# Shaping a minibinder against a helix-turn-helix protein

The target is a helix-turn-helix domain-containing protein from Bacteroidota, possibly a single domain of it. The site is a mostly helical surface mixing hydrophobic, polar and charged residues.

Target sequence: MVPPAEQDFFRNFSRLVEIHFREKHSVAEYAELLNLAPKTLSHKLKKLNLENPNEIIKNRILLEAKRLLVFTELTIKEVAYDLGFDDPAYFNIIFTQKIGITPAGFKKELKTE

Starting binder, 78 residues: DKEEYKELLEKYIKDPEIVELILENMEEILNNSSEKTIKYIIKMFSKMELEDVEEVIDGLKEIYKEGGAEAILELISQ

Here is the predicted structure of the unmutated complex.
């Protein structure tokens, strides 16, 4: 069972990710918001047996990417820009690395299924 | 260098068409990347279907143009 103070920390981190995931993609940016060093942020989450902060942030971004691809007519570039990527190539690589297919491939599968 | 990369790629990537696309389109990236960066690139392509390969190569070329091999490593190592 997680102590109440540690649970409050995770809730606060999660809230900041929910608010800022479109503009803040890095662990360092969230550590700054929390007045922590990035390694301290990572240590606190590891103590809770949770994913590292980079994975938590990336997973939230990619969840929204999938939602936009499913529920809107936005192009891949528009989805990338909505999620705060200045260069769609970075979005494409991150999505493909984590999901296993390209954003275009994901969108294509939705139309054929 | 090209022959060395070919042997390394063939060891981990089963589809020879994927290996050929990498060698034909990513020579500059491979030549200017550390062994660590090349291992991450291979790991990413080893899990990929042929139909996605050209788009991913194009994306890596864009990243390389902006920040070199270090930008690629930073992106794909996490």
């Amino acid at each position: 069972m997680v102590p109440p103070a540690e649970q409050d920390f995770f809730r606060n981190f999660s809230r900041l990710v929910e608010i800022h995931f479109r503009e803040k993609h890095s662990v360092a940016e969230y550590a700054e918001l929390l007045n922590l060093a990035p390694k301290t942020l990572s240590h606190k989450l590891k103590k809770l047996n949770l994913e590292n902060p980079n994975e938590i942030i990336k997973n939230r971004i990619l969840l929204e990417a999938k939602r936009l691809l499913v529920f809107t007519e936005l192009t891949i570039k528009e989805v990338a820009y909505d999620l705060g990527f200045d260069d769609p190539a970075y979005f494409n690589i991150i999505f493909t690395q984590k999901i296993g297919i390209t954003p275009a491939g994901f969108k294509k599968e939705l139309k054929t299924e | 260098d090209k022959e060395e990369y070919k042997e390394l790629l063939e060891k981990y990537i089963k589809d020879p068409e994927i290996v050929e696309l990498i060698l034909e389109n990513m020579e500059e990236i491979l030549n200017n990347s550390s062994e660590k960066t090349i291992k991450y690139i291979i790991k990413m392509f080893s899990k990929m279907e042929l139909e996605d390969v050209e788009e991913v190569i194009d994306g890596l070329k864009e990243i390389y143009k902006e920040g070199g091999a270090e930008a690629i490593l930073e992106l794909i190592s996490q």

All structures and outcomes here are computed, with nothing measured at the bench. Each variant adds mutations to the working design, the best binder so far, and is compared with it.

## Helix 4 and the preceding loop

What does E55K/E62P do to the starting binder? It comes out behind in the prediction. Proline could disrupt helix 4, but neither design is placed reliably on the target, so contacts cannot explain the result.

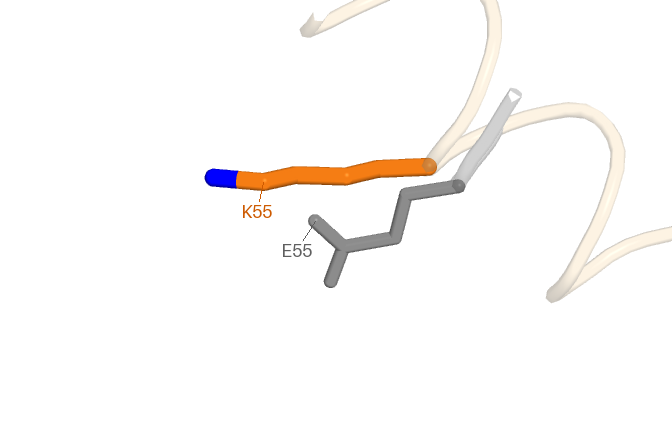
E55K, with the old binder overlaid on the new pose: old side chains are gray, new ones orange and target residues blue, though none is near enough to draw here. Here and below, any dashes link polar atoms that lie close in one sampled model; the text follows the consensus of the predictions, so the two can differ.

How does D52G/G67H fare? The calculation favors it, and it becomes the working design. A defined pose appears, with His67 against target Tyr90 and Gly52 grazing target Thr102. Ring packing or a more flexible loop could be responsible.

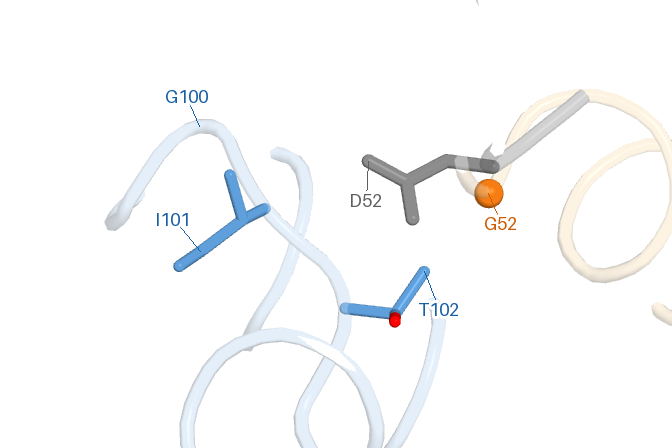
D52G beside target Gly100, Ile101 and Thr102.

What follows from M48F/L60R? Binding is predicted to weaken greatly. Met48 rested on target Thr96 and Leu60 on target Ile93, and the pose is now uncertain. Charged arginine probably suits that hydrophobic contact poorly, though the rigid phenylalanine may also interfere.

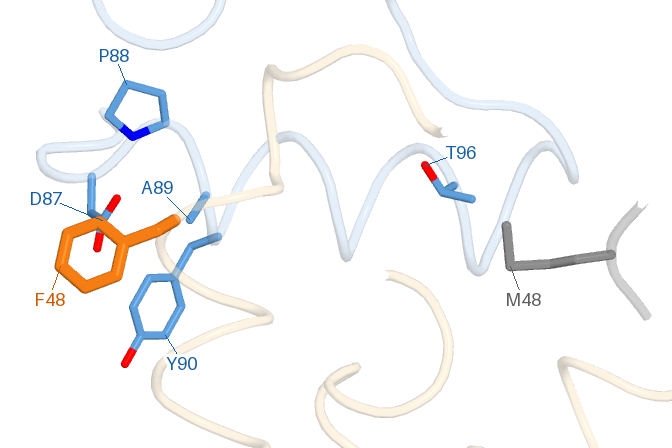
M48F overlaid on the earlier pose, with target Ala89, Tyr90 and Thr96.

And G59S/E66D? This pair comes out far ahead in the prediction and is kept. Gly59 only brushed target Ala89 and Ile93, whereas Ser59 packs against both and hydrogen-bonds to target Asn92. Asp66, like the glutamate before it, sits near the negative target Asp87. A small polar residue filling a gap seems the likelier cause, although neither mutation is tested alone.

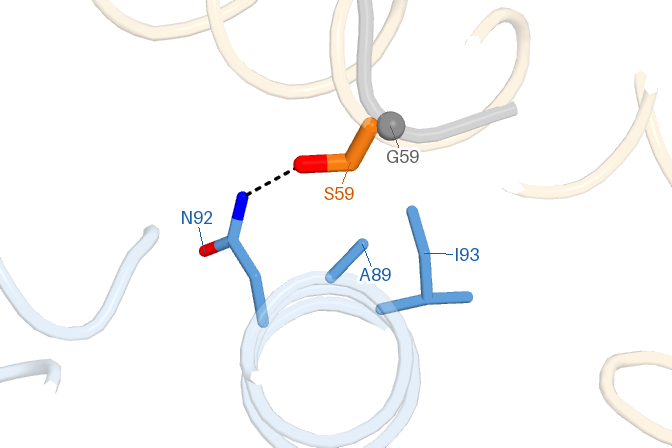
G59S with target Ala89, Asn92 and Ile93.

## The hydrophobic patch and its polar border

Where does E55H/V56I/I63M land? Far behind in the prediction, without a dependable pose. Binder Glu55 lay against target Asn92 and hydrogen-bonded to target Thr102, while Val56 met target Thr96 and Ile63 covered target Ala89 and Tyr90. Losing the carboxylate or reshaping the hydrophobic surface could spoil the fit.

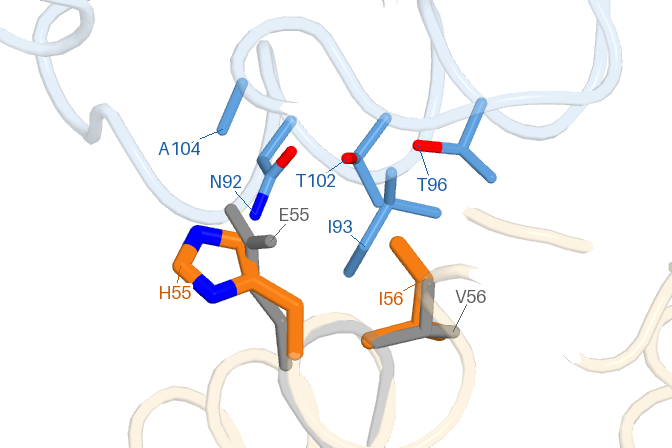
E55H/V56I with target Asn92, Ile93, Thr96 and Thr102.

What about E51V/V56L/L75F? It is strongly disfavored by the calculation, and the binder's placement becomes unclear. Valine cannot replace the salt bridge from Glu51 to target Lys108. Leu56 may fit target Thr96 less well, and phenylalanine may crowd the spot Leu75 filled among target Tyr90, Ile93 and Ile94.

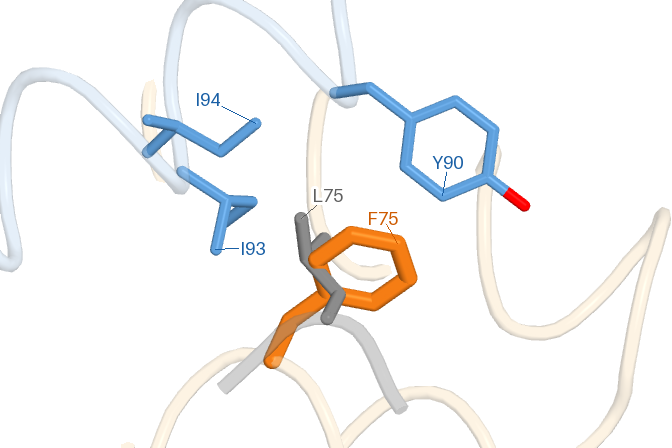
L75F with target Tyr90, Ile93 and Ile94.

How does E51R/V56S compare? It underperforms badly in silico. Arg51 puts a positive charge beside target Lys108 in place of a salt bridge, and Ser56 only skims target Thr96, where valine packed. Binder Gln78 also loses its packing against target Lys58. New contacts from Met44 to target Ile93 and Thr96 apparently cannot compensate.

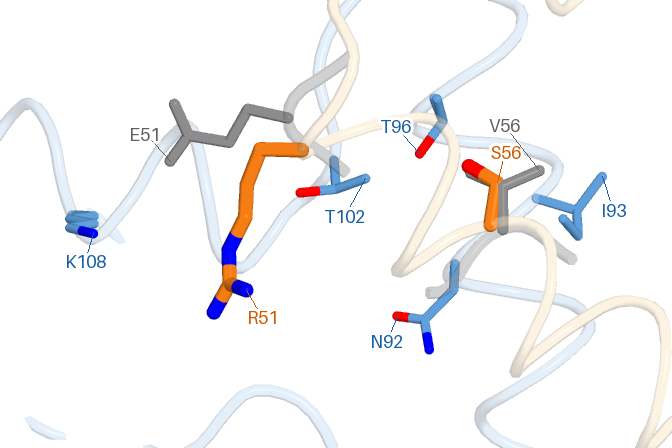
E51R/V56S with target Ile93, Thr96, Thr102 and Lys108.

Does L60I/L75F help or hurt? It is predicted to weaken binding sharply, leaving no settled pose. Both leucines contacted target Ile93, and Leu75 also met target Tyr90 and Ile94. The replacements are hydrophobic too, which suggests that shape matters at one or both positions.

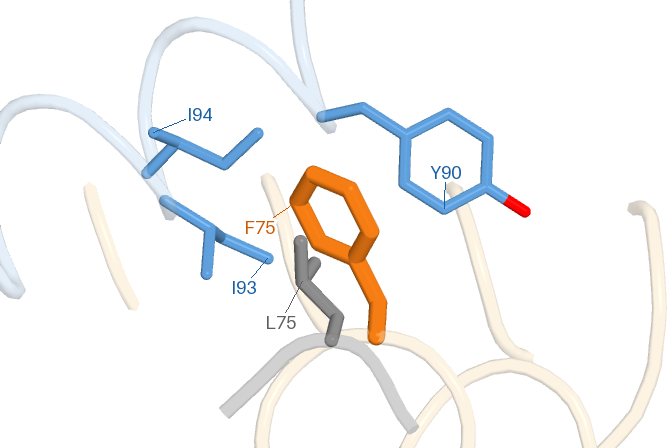
L75F beside target Tyr90, Ile93 and Ile94.

What happens with I63L/L75R? The variant falls far behind in the prediction and cannot be placed reliably. Arginine would bring a charge into the hydrophobic patch Leu75 occupied, a plausible penalty. Leucine's different branching may also disturb the packing Ile63 had with target Ala89 and Tyr90.

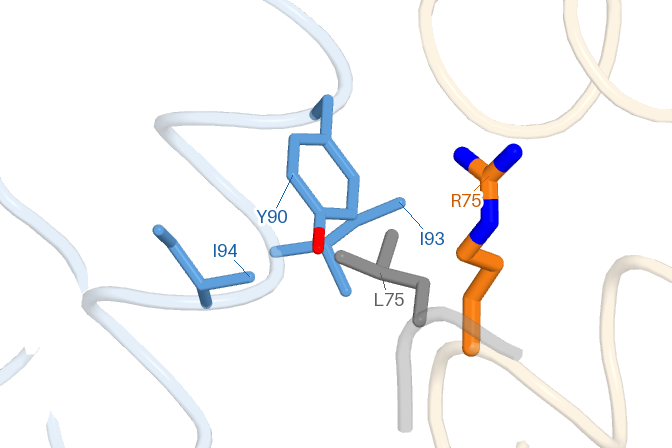
L75R with target Tyr90, Ile93 and Ile94.

## The rim and the binder's tail

What does V56T/D66K/Q78N achieve? It comes out about level in the prediction and is not kept. Lys66 turns the like-charge pairing with target Asp87 into a salt bridge. However, Thr56 only grazes target Thr96, and Asn78, while touching target Asn54, loses glutamine's hydrogen bond to it and its contact with target Lys58. Gains and losses may cancel.

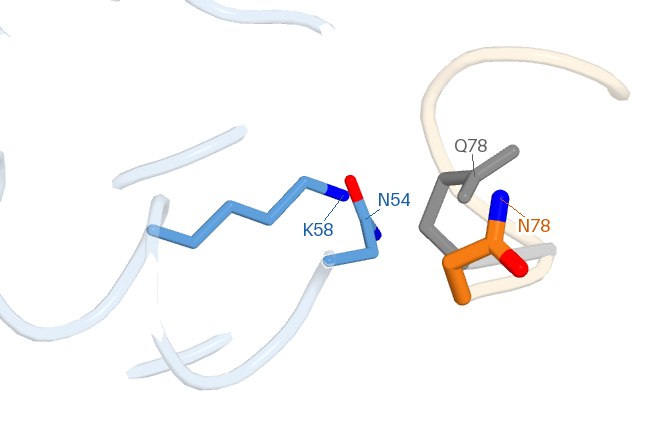
Q78N with target Asn54 and Lys58.

And K36E/D66K/L73A? It outperforms the working design in silico and takes its place. Lys66 again pairs with target Asp87, and binder Met44 now packs against target Gln97. Binder positions 36 and 73 make no lasting target contact before or after. The salt bridge is the most direct explanation, but the other mutations could contribute indirectly.

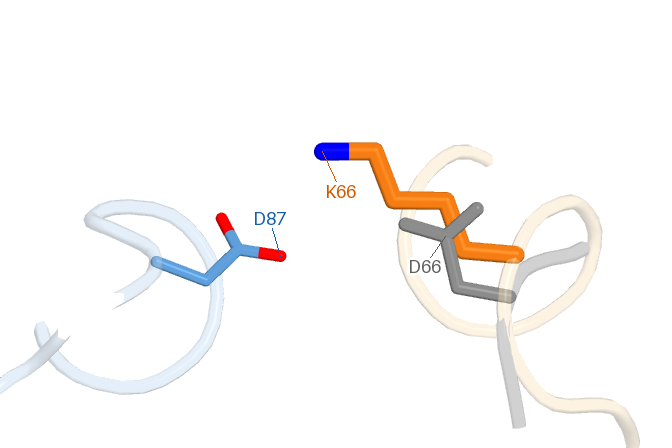
D66K with target Asp87.

## Across the binding face

How does M48L/L60M/E62M turn out? The calculation disfavors it heavily and finds no clear pose. Removing Glu62 should ease repulsion from target Asp87. Any benefit seems outweighed, perhaps by disturbing the fit of Met48 on target Thr96 or Leu60 on target Ile93.

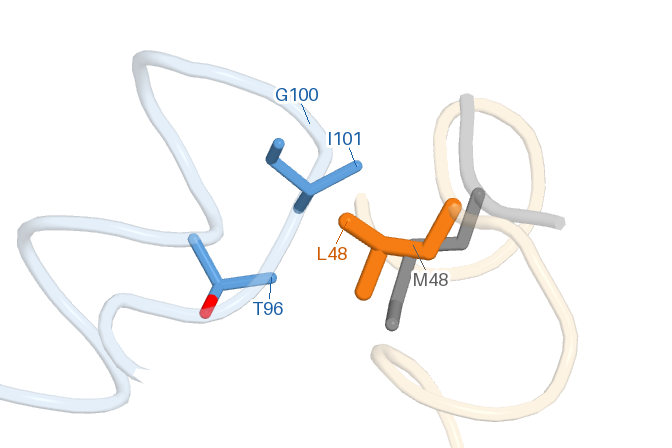
M48L overlaid on the earlier pose, with target Thr96, Gly100 and Ile101.

What is the effect of N32K/M44I/Q78N? Predicted binding is much weaker. Binder position 32 has no stable target contact either way, and Ile44 still packs against target Gln97. The tail, by now only brushing the target, loses a faint contact with target Lys58. These small differences do not explain so large a drop.

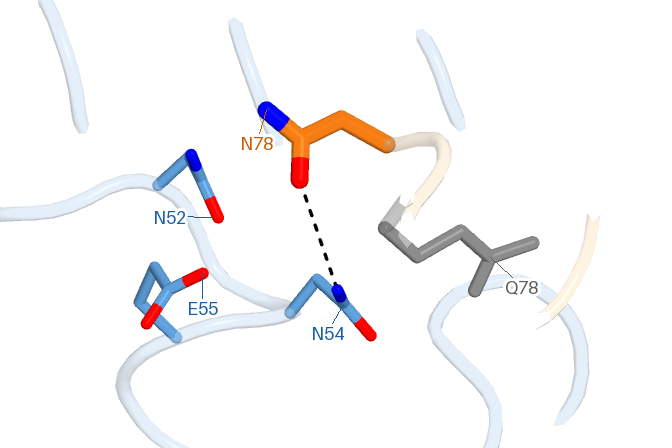
Q78N, with the old binder overlaid on the new pose, near target Asn52, Asn54 and Glu55.

Where does S59W/E62M/H67F stand? It underperforms by a wide margin in silico, with no trustworthy pose. Tryptophan is probably too large for serine's niche among target Ala89, Asn92 and Ile93. Its effect cannot be separated from removing the charge near target Asp87 or changing the ring on target Tyr90.

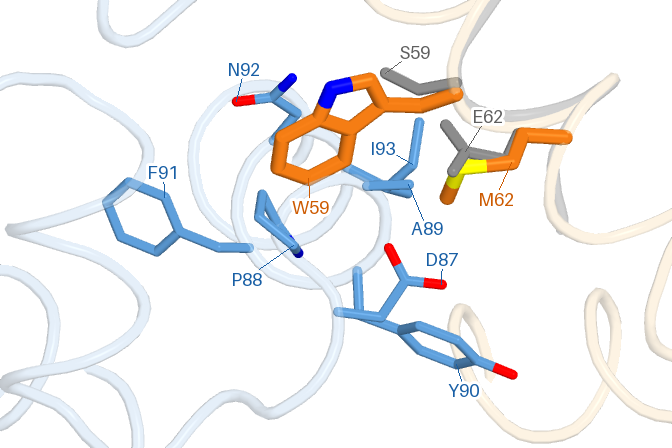
S59W/E62M overlaid on the earlier pose, with target Asp87, Ala89, Asn92 and Ile93.

What comes of G52Y/E55A? It finishes far behind in the prediction. Tyr52 gains packing against target Ile101, Thr102 and Gly105, but Ala55 cannot make glutamate's hydrogen bonds to target Asn92 and Thr102. Met48 also loses target Thr96, and Glu51 its salt bridge to target Lys108. The added bulk apparently does not repay those losses.

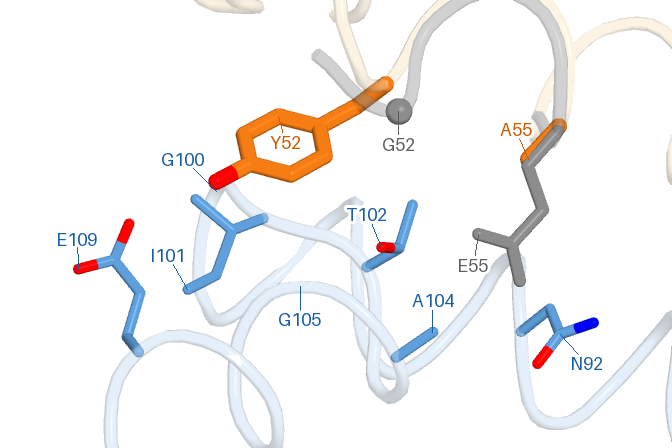
G52Y/E55A with target Asn92, Ile101, Thr102 and Gly105.

How about E51D/L60P? It is strongly disfavored by the calculation, and the pose becomes uncertain. Proline likely distorts helix 4 while removing leucine's contact with target Ile93. Aspartate keeps the charge of Glu51 but may be too short to reach target Lys108.

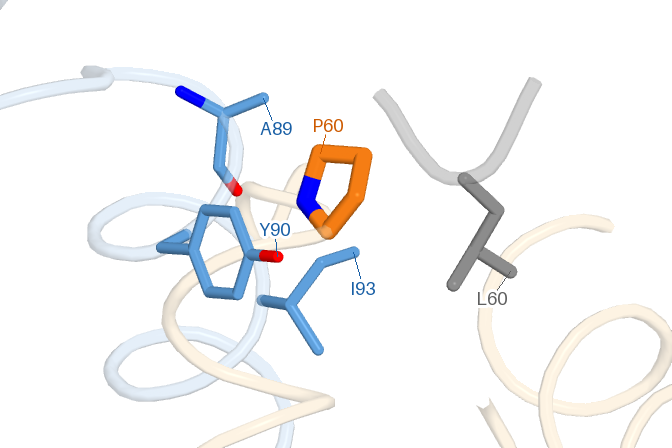
L60P overlaid on the earlier pose, with target Ala89, Tyr90 and Ile93.

What does K39D/I76V/Q78N bring? A large predicted loss of binding. The backbone hydrogen bond from Ile76 to target Gln97 gives way to a glancing contact, while binder Tyr40 now packs against and hydrogen-bonds to that glutamine. Binder position 39 still lacks a steady contact, and the tail's contacts stay faint. Valine has the same backbone groups, so the lost bond suggests a local shift, though this may not explain the whole drop.

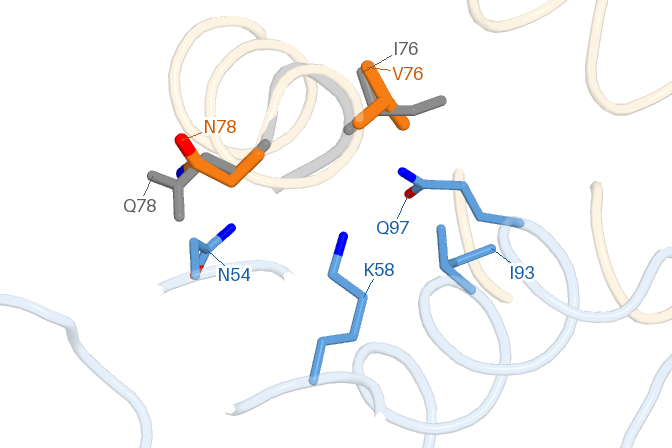
I76V/Q78N with target Asn54, Lys58, Ile93 and Gln97.

## The whole interface

The best design combines D52G/G67H, G59S/E66D and K36E/D66K/L73A, and comes out far ahead of the start, with a confidently predicted interface.

Final sequence: DKEEYKELLEKYIKDPEIVELILENMEEILNNSSEETIKYIIKMFSKMELEGVEEVIDSLKEIYKKHGAEAIAELISQ

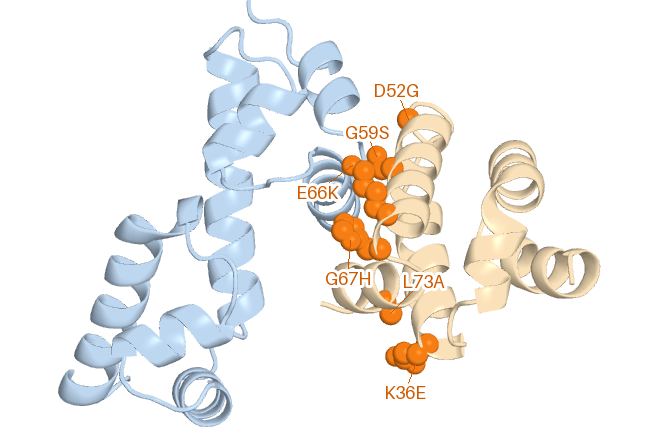
The final complex, with the target pale blue, the binder pale orange and side chains that differ from the start as orange spheres.

The predictions favor a closely fitted hydrophobic center: binder Leu60, Ile63 and Leu75 over target Ala89, Tyr90, Ile93 and Ile94, with Met48 and Val56 on target Thr96. Beside it, they favor small, polar Ser59 bonding to target Asn92 and the His67 ring against target Tyr90.

Around that center, the favored design matches charges and hydrogen bonds. Binder Glu51 pairs with target Lys108, Lys66 with target Asp87, and binder Glu55 with target Asn92 and Thr102. Target Gln97 is held by binder Met44, Lys47 and the backbone of Ile76.

Because the mutations come in groups, the warnings are inferences. The predictions argue against charges in the hydrophobic center, proline in helix 4, bulky residues at binder positions 52 and 59, and giving up the glutamates at 51 and 55. Even swaps between hydrophobic residues in the center appear only in disfavored variants, so the calculation seems to reward side-chain shape as well as hydrophobicity.